Biochemist: A glutamate on one helix of our target, an N-acetyltransferase from Chloroflexota, has a nanobody's aromatic side chains gathered around it. Both chains are numbered sequentially, with no antibody scheme.

The target: MVDYFFSPLTMEFAHQIATWRYDPPFDLYDIYPEHLKGLLYPAYRYHQVLGRNGALVGFCCYGADARVPGGEYNEGEPLVLDVGVGLRPDLTGQGLGECFVQAILDYGENTFQPEQFRVTVADFNLRSRKTFQKLGFQEVFHFTRELVEMPFTQLERFVKGTGK

The starting nanobody: QVQLQESGGGLVQPGGSLRLSCAASGRTFSDYPMGWFRQAPGKGREFVASIYWDGDITDYTDSVKGRFTISRDNAKNTMYLQMNNLKPEDTATYYCARIFGSPMYGGKYKDYHWGQGTQVTVSS

Backbone model:
Amino acid sequence: MVDYFFSPLTMEFAHQIATWRYDPPFDLYDIYPEHLKGLLYPAYRYHQVLGRNGALVGFCCYGADARVPGGEYNEGEPLVLDVGVGLRPDLTGQGLGECFVQAILDYGENTFQPEQFRVTVADFNLRSRKTFQKLGFQEVFHFTRELVEMPFTQLERFVKGTGK
Amino acid sequence: QVQLQESGGGLVQPGGSLRLSCAASGRTFSDYPMGWFRQAPGKGREFVASIYWDGDITDYTDSVKGRFTISRDNAKNTMYLQMNNLKPEDTATYYCARIFGSPMYGGKYKDYHWGQGTQVTVSS
Repeated sequence: MVDYFFSPLTMEFAHQIATWRYDPPFDLYDIYPEHLKGLLYPAYRYHQVLGRNGALVGFCCYGADARVPGGEYNEGEPLVLDVGVGLRPDLTGQGLGECFVQAILDYGENTFQPEQFRVTVADFNLRSRKTFQKLGFQEVFHFTRELVEMPFTQLERFVKGTGK
Repeated sequence: QVQLQESGGGLVQPGGSLRLSCAASGRTFSDYPMGWFRQAPGKGREFVASIYWDGDITDYTDSVKGRFTISRDNAKNTMYLQMNNLKPEDTATYYCARIFGSPMYGGKYKDYHWGQGTQVTVSS
């Protein structure tokens, strides 16, 4: 079992995340200075994820910044939580993704008590899509991102027990 | 589609002031963050200032804090950059942009909507 520790994202750790550089094609997700203040907007609920040593492992958000332009985010349920995740570049591809995402979902469940999780993932991100599917997510909507076209897929999973 | 047009650049002495404007044409101005970037000869394009849709969230690169102020008038579809106490190192072509992307769905500078740029030269 790997222990992860969650708290609201701080400017200190946002600056660390801004130094991260991913290998192509994942460098699409690199963060630039103009994005920093958005990460601290309380309504997006960005959280830092720390390991046992206090080292930053990754981050996540619980809210609208996890949505992608052109997606379908209608209220069809009493409470659906949009979730986004980001693992530190050197930790990607090391078999940690499933455990990392599960911890984010557990924290989200305990903190916000949603009925359903929703994630939106670029089609090329096969690693992330596979991880969510292993955790019980089902693909529910496929679309092209608005303005700068790129294919994305929305996935959903019910929290505890059977939803309808 | 959105088109952005900068104006207000020029030649100014050190310590002087300029106000840049970025007029947007087309639809939705307020749906995305906007920003100012600059590029000096022989250098890459760098972030200067950003403003989010409600106007209360702004950010600046360290070298311009306290001297530059970004603002927007959504009724006029216009963003502004007030530049005070200008220094020779502020000399650059200034671009406005509609910022696109997030750490969740990606985005690169090539994916932003860019204006054509306006020259600011700070010289004695």

How do they meet?

Structural biologist: All the structures and outcomes here are computed, not measured. That glutamate, the target's Glu34, touches the binder's framework Phe37 and Phe47 and CDR3 Tyr112. CDR2 lies along the target's Lys37 to Tyr41, while CDR3 reaches its strands and loops.

Biochemist: In the first trial, does D59L/Y112F bind more tightly than the starting design?

Structural biologist: No, it is predicted to bind far less tightly. The binder's Asp59, in CDR2, lies against the target's Lys37, and its Tyr112 hydrogen-bonds to the target's Glu34 and His35. Both substitutions remove polar groups, and no reliable complex emerges. Either could be responsible.

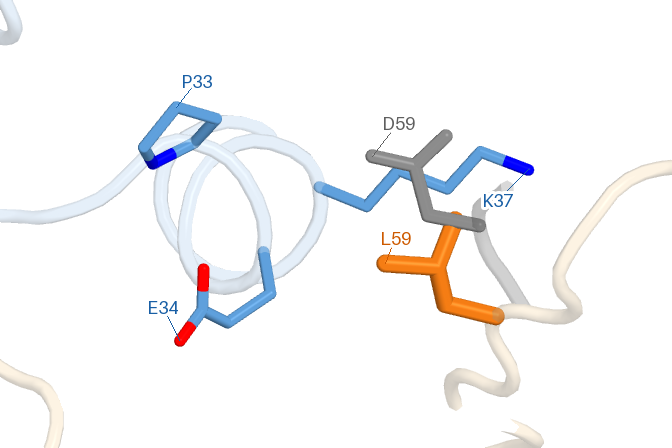
D59L near the target's Pro33, Glu34 and Lys37, with the old side chain gray, the new one orange and target residues blue. The close-ups each come from a single predicted structure, whose polar contacts are dashed; a bond that most other predictions lack is treated as absent in the text.

Biochemist: Does Y105W/D111W, in CDR3, weaken or strengthen the grip?

Structural biologist: It weakens the predicted grip greatly. The binder's Tyr105 rests on the target's Val68, Pro69 and Phe152, and its Asp111 on Val148. With both tryptophans, the binder has no dependable placement. Crowding is plausible, but I can't say where.

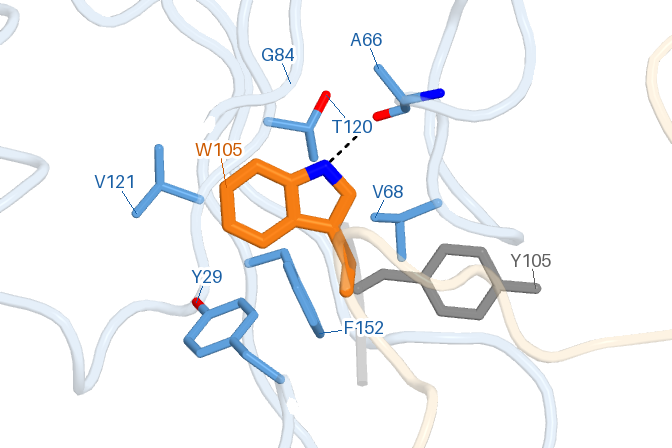
Y105W with the target's Ala66, Val68 and Phe152.

Biochemist: Characterise the effect of Y52E/Y105W.

Structural biologist: Unfavourable: predicted binding suffers. In CDR2, Glu52 trades tyrosine's contact with the target's Gly38 for Tyr41 and Tyr44, hydrogen-bonding to the latter. The binder's Trp105 keeps the old hydrophobic partners and bonds to the target's backbone at Asp65 and Arg67 instead of Arg145. So tryptophan can fit there, but these contacts don't explain the loss.

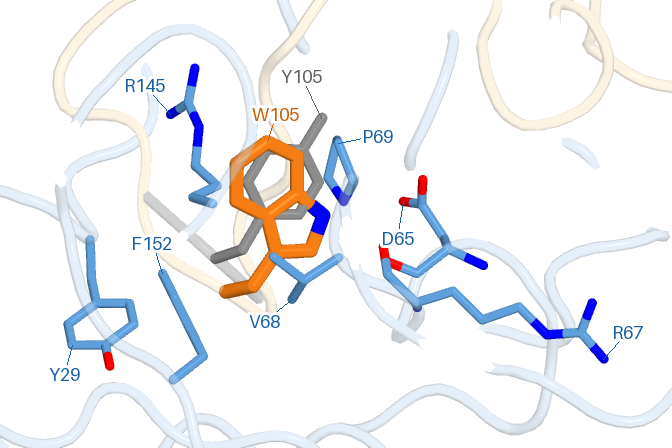
Y105W among the target's Asp65, Arg67, Val68, Pro69 and Phe152.

Biochemist: Does Y105N alone bind more tightly?

Structural biologist: No, less tightly, by prediction. The binder's Asn105 still touches the target's Val68 and Pro69 and keeps the backbone hydrogen bond to Arg145, but no longer reaches Phe152. A small amide probably covers this hydrophobic patch less well than a ring.

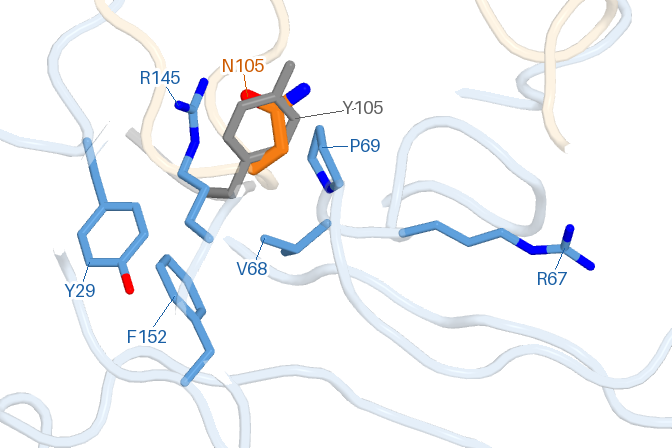
Y105N beside the target's Val68, Pro69, Arg145 and Phe152.

Biochemist: What does G106W do to the grip?

Structural biologist: It is expected to weaken it severely. Gly106, in CDR3, only grazes the target's Leu28, Tyr29 and Arg145, and the variant finds no convincing position. Sparse contact needn't mean spare room: the loop may need glycine's small size or backbone freedom.

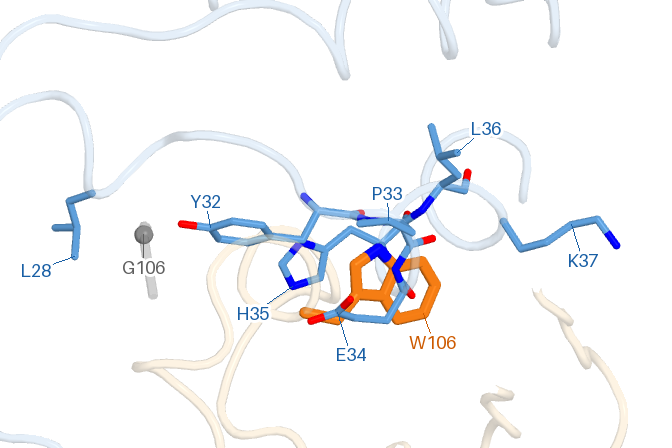
G106W laid onto the earlier design's pose, with the target's Leu28, Tyr32 and His35.

Biochemist: How would you characterise Y109R?

Structural biologist: Favourable: modelled binding improves, and this becomes the current lead. Old and new CDR3 side chains both just brush the target's Glu34, and the binder's Lys108 stops packing against the target's Asp27. The contacts show no clear gain, though a positive charge near Glu34 may help.

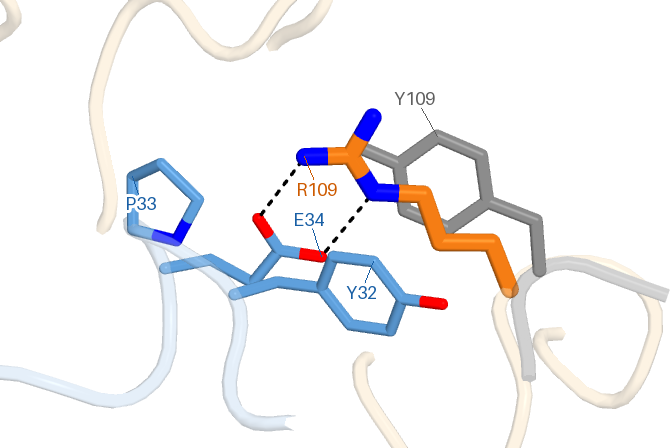
Y109R near the target's Tyr32, Pro33 and Glu34.

Biochemist: Does adding G107N give tighter binding than the current lead?

Structural biologist: No, it is predicted to bind about as tightly. This CDR3 position hydrogen-bonds to the target's Leu28 backbone to backbone, which asparagine can do too. The binder's Asp111 loses a salt bridge to the target's Arg145 at no evident cost. Gly107 stays.

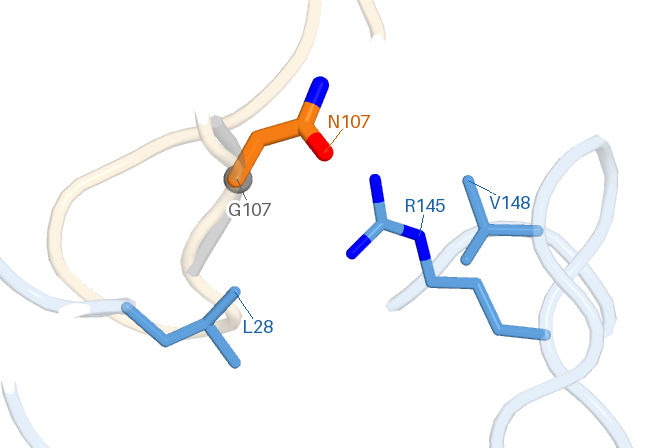
G107N with the target's Leu28, Arg145 and Val148.

Biochemist: Does Y32M, in CDR1, strengthen or weaken the hold?

Structural biologist: It weakens the computed hold. The binder's Tyr32 has no consistent target contact, and methionine merely skims the target's Tyr44. The interface offers no explanation; perhaps the ring supports the binder's own loops.

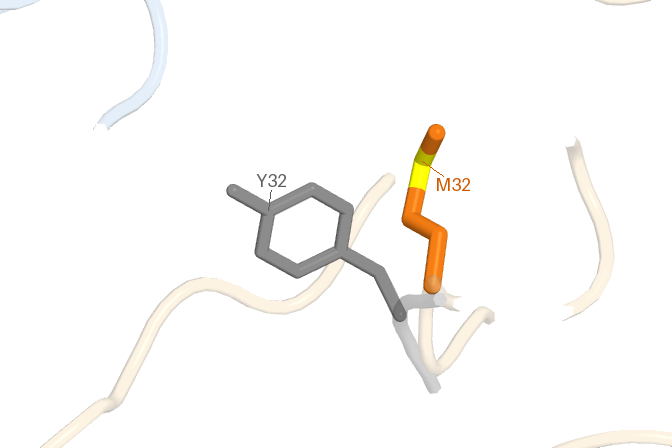
Y32M with the old binder laid onto the new pose, and no target residue close enough to draw.

Biochemist: What is the effect of I57F/G101R?

Structural biologist: Strongly favourable: predicted binding improves greatly, and both join Y109R in the current lead. In CDR2, Ile57 touches the target's Tyr41, whereas phenylalanine also covers Lys37 and Leu40. In CDR3, Gly101 hardly meets the target's His35, whereas arginine lies against its Tyr32 and His35 and hydrogen-bonds to the backbone of Leu28 and Asp30. Guanidinium suits exposed carbonyls well.

Other contacts shift, and the binder's Asp59 and Asp111 lose salt bridges. Both substitutions plausibly fill unused space, but I can't divide the credit.

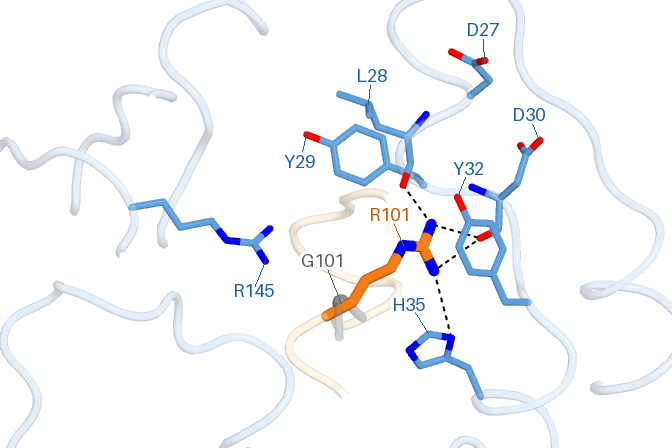
G101R among the target's Leu28, Asp30, Tyr32 and His35.

Biochemist: Does K108S bind more tightly than this new lead?

Structural biologist: No, predicted affinity is essentially the same. Lys108, in CDR3, now rests on the target's Leu28; serine gives that up and grazes its Tyr32, while the binder's Asp111 regains the salt bridge to Arg145. The lysine seems dispensable, but the current lead keeps it.

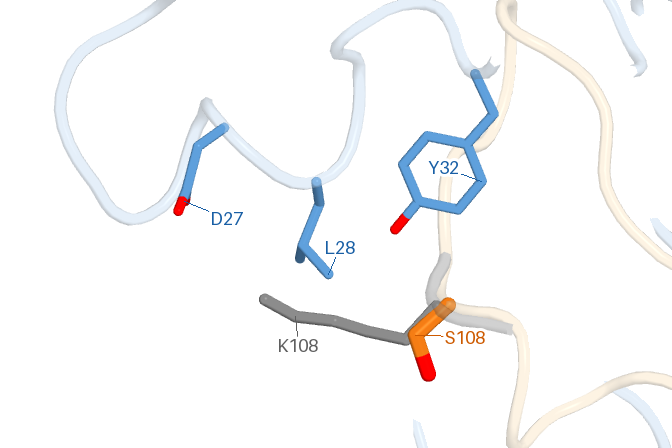
K108S near the target's Asp27, Leu28 and Tyr32.

Biochemist: Is the grip stronger or weaker with Y112L?

Structural biologist: Much weaker, in the prediction. The binder's Tyr112 packs against the target's Glu34 and hydrogen-bonds to it; leucine does neither, only brushing Leu147. The binder's Phe37 and Phe47 also come off Glu34, and Phe47 off Pro33. I infer that the tyrosine helps seat this helix against the framework.

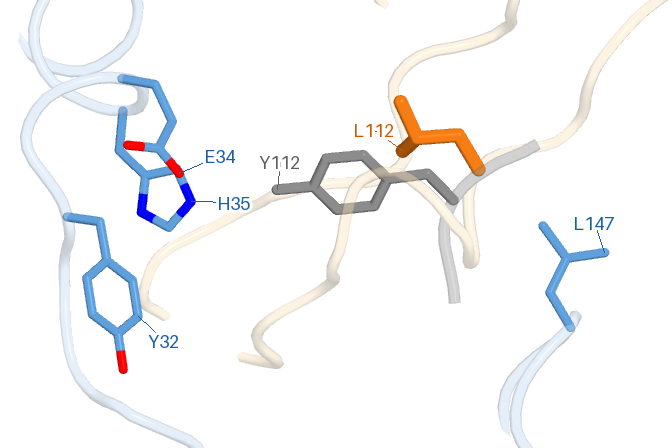
Y112L with the target's Glu34, His35 and Leu147.

Biochemist: Characterise M104L/K108L.

Structural biologist: Unfavourable: computed binding declines. Met104, in CDR3, sits among the target's Tyr46, Phe59, Cys61, Asp65, Ala66 and Gly84. Leucine keeps them all and adds Val85, while the binder's Leu108 leaves the target's Leu28. Nearby, the binder's Ile99 and Arg101 lose contacts with His35, and Ser102 its packing on Asp65. Since serine is tolerated at 108, I suspect branched Leu104 displaces the loop, though this trial doesn't isolate it.

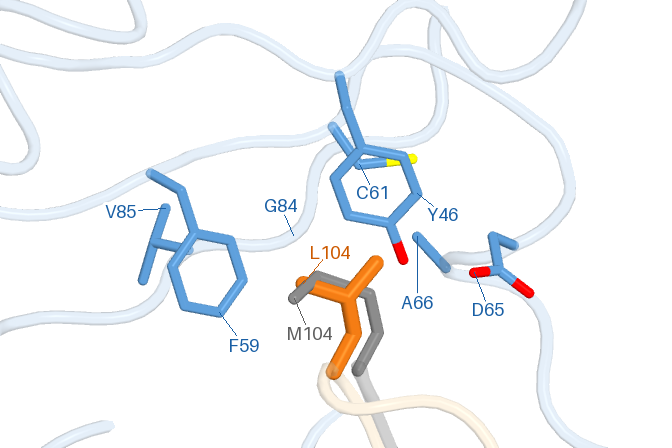
M104L among the target's Tyr46, Phe59, Cys61, Gly84 and Val85.

Biochemist: Does Y32L/D111S bind more tightly?

Structural biologist: No, far less tightly, as modelled. Binder position 32 grazes the target's Pro69 either way, and Ser111 loses aspartate's contact with the target's Val148. New polar contacts form with the target's Arg67, Gly38 and Glu146, but the framework phenylalanines leave Pro33 and Glu34. That suggests a shifted binder, which either substitution might cause.

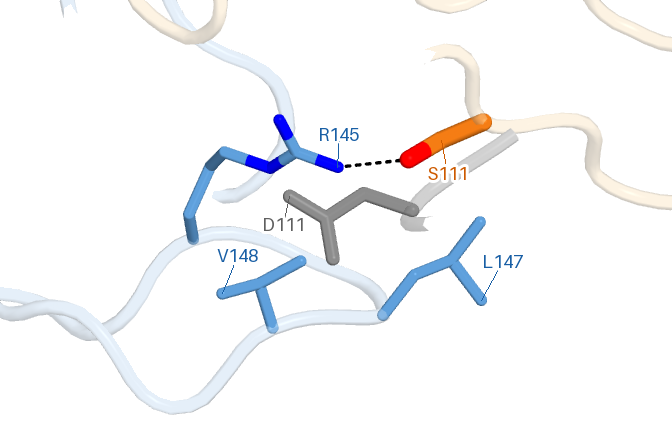
D111S near the target's Arg145, Leu147 and Val148.

Biochemist: Does G106K/D111E strengthen or weaken the grip?

Structural biologist: It sharply weakens the predicted grip. In the current lead, Gly106 makes a backbone hydrogen bond to the target's Arg145, and Asp111 touches its Val148. The variant yields no trustworthy complex. Replacing that glycine again looks costly, although the longer acid may contribute.

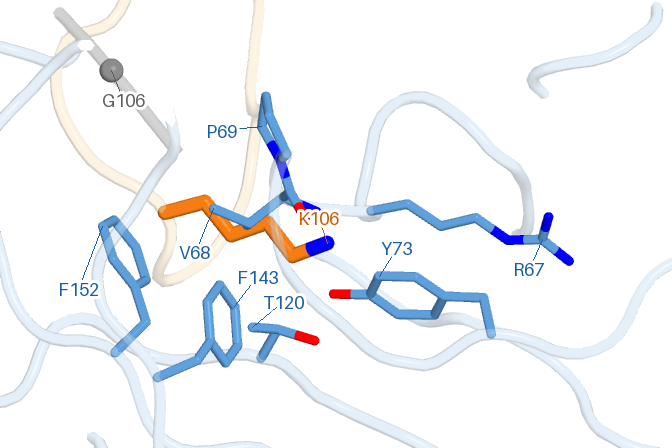
G106K laid onto the earlier design's pose, with the target's Arg67, Val68, Pro69 and Phe152.

Biochemist: And the effect of Y112W?

Structural biologist: Unfavourable: predicted binding drops. The binder's Trp112 loses tyrosine's hydrogen bond and packing with the target's Glu34, and the framework again releases Pro33 and Glu34. Added packing by the binder's Phe100 and Pro103 doesn't compensate. An aromatic ring alone seems insufficient; tyrosine's shape and hydroxyl probably matter.

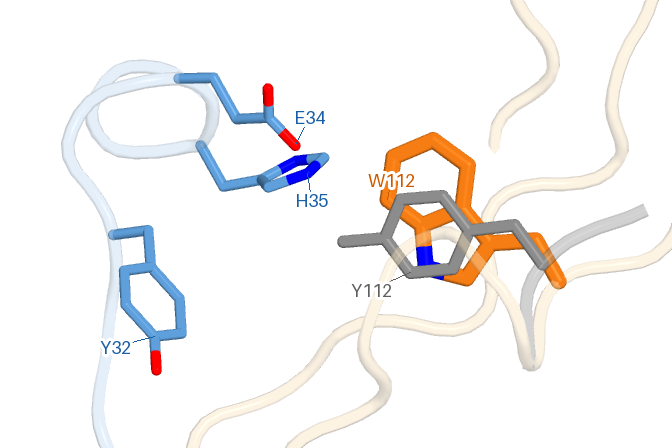
Y112W beside the target's Tyr32, Glu34 and His35.

Biochemist: Does Y52W/F100M bind more tightly?

Structural biologist: No, about equally tightly, by prediction. The binder's Trp52 keeps tyrosine's contacts with the target's Gly38, Tyr41 and Tyr44, adding Lys37 and a hydrogen bond to Tyr44. In CDR3, Met100 keeps the target's Pro69 and the backbone bond to Arg145, but loses Glu146 and Leu147. A gain may offset a loss, or both may be neutral. Neither is kept.

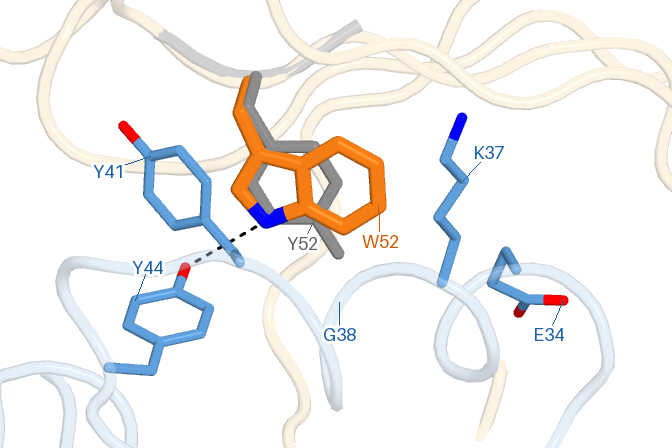
Y52W with the target's Lys37, Gly38, Tyr41 and Tyr44.

Biochemist: What happens to the grip with M104L/Y105N?

Structural biologist: The modelled grip weakens greatly. The binder's Leu104 loses the target's Asp65 and Ala66. Its Asn105 hydrogen-bonds to the target's Arg67 and Arg145 but abandons Val68 and Phe152, and several contacts elsewhere lapse. Y105N is already unfavourable alone, and altering its neighbour probably compounds the loss.

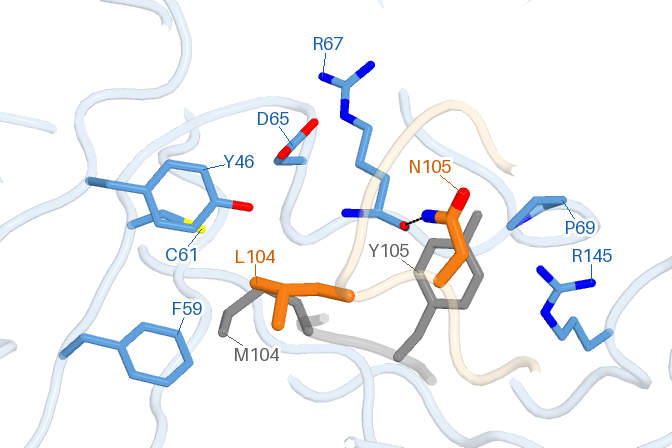
M104L/Y105N with the target's Tyr46, Phe59, Asp65, Arg67 and Pro69.

Biochemist: Which design comes out best overall?

Structural biologist: The one carrying I57F/G101R/Y109R, predicted to bind far better than the start. Its interface is confidently modelled, and there Arg109 does form a salt bridge with the target's Glu34.

Its sequence: QVQLQESGGGLVQPGGSLRLSCAASGRTFSDYPMGWFRQAPGKGREFVASIYWDGDFTDYTDSVKGRFTISRDNAKNTMYLQMNNLKPEDTATYYCARIFRSPMYGGKRKDYHWGQGTQVTVSS

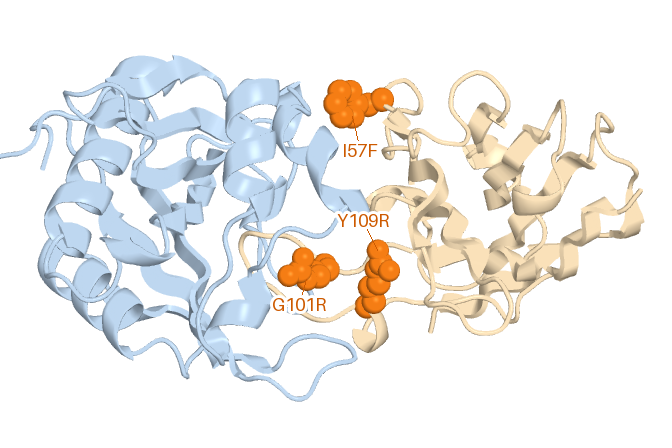
The whole final complex, with the target pale blue, the binder pale orange and the side chains that differ from the start as orange spheres.

Biochemist: So what does this target want from a binder?

Structural biologist: The predictions favour a well-surrounded Glu34 on the target, with the binder supplying a hydrogen-bonding tyrosine at 112, framework phenylalanines at 37 and 47, and arginine at 109. They favour, as a pair, phenylalanine at binder position 57 over the target's Lys37, Leu40 and Tyr41, and arginine at 101 reaching the backbone of Leu28 and Asp30. In CDR3 they also prefer tyrosine at 105 against the target's Val68, Pro69 and Phe152, glycine at 106 and, less certainly, flexible methionine at 104 against the target's strands.

Binder positions 107 and 108 tolerate asparagine and serine respectively. Avoid large side chains at 106, a small polar one at 105, and replacing Tyr112 or the binder's Tyr32, little as the latter touches. Be wary of changing Asp111, though it is only ever altered in company. Above all, the predictions favour keeping the framework on the Glu34 helix, since no contacts gained elsewhere make up for leaving it.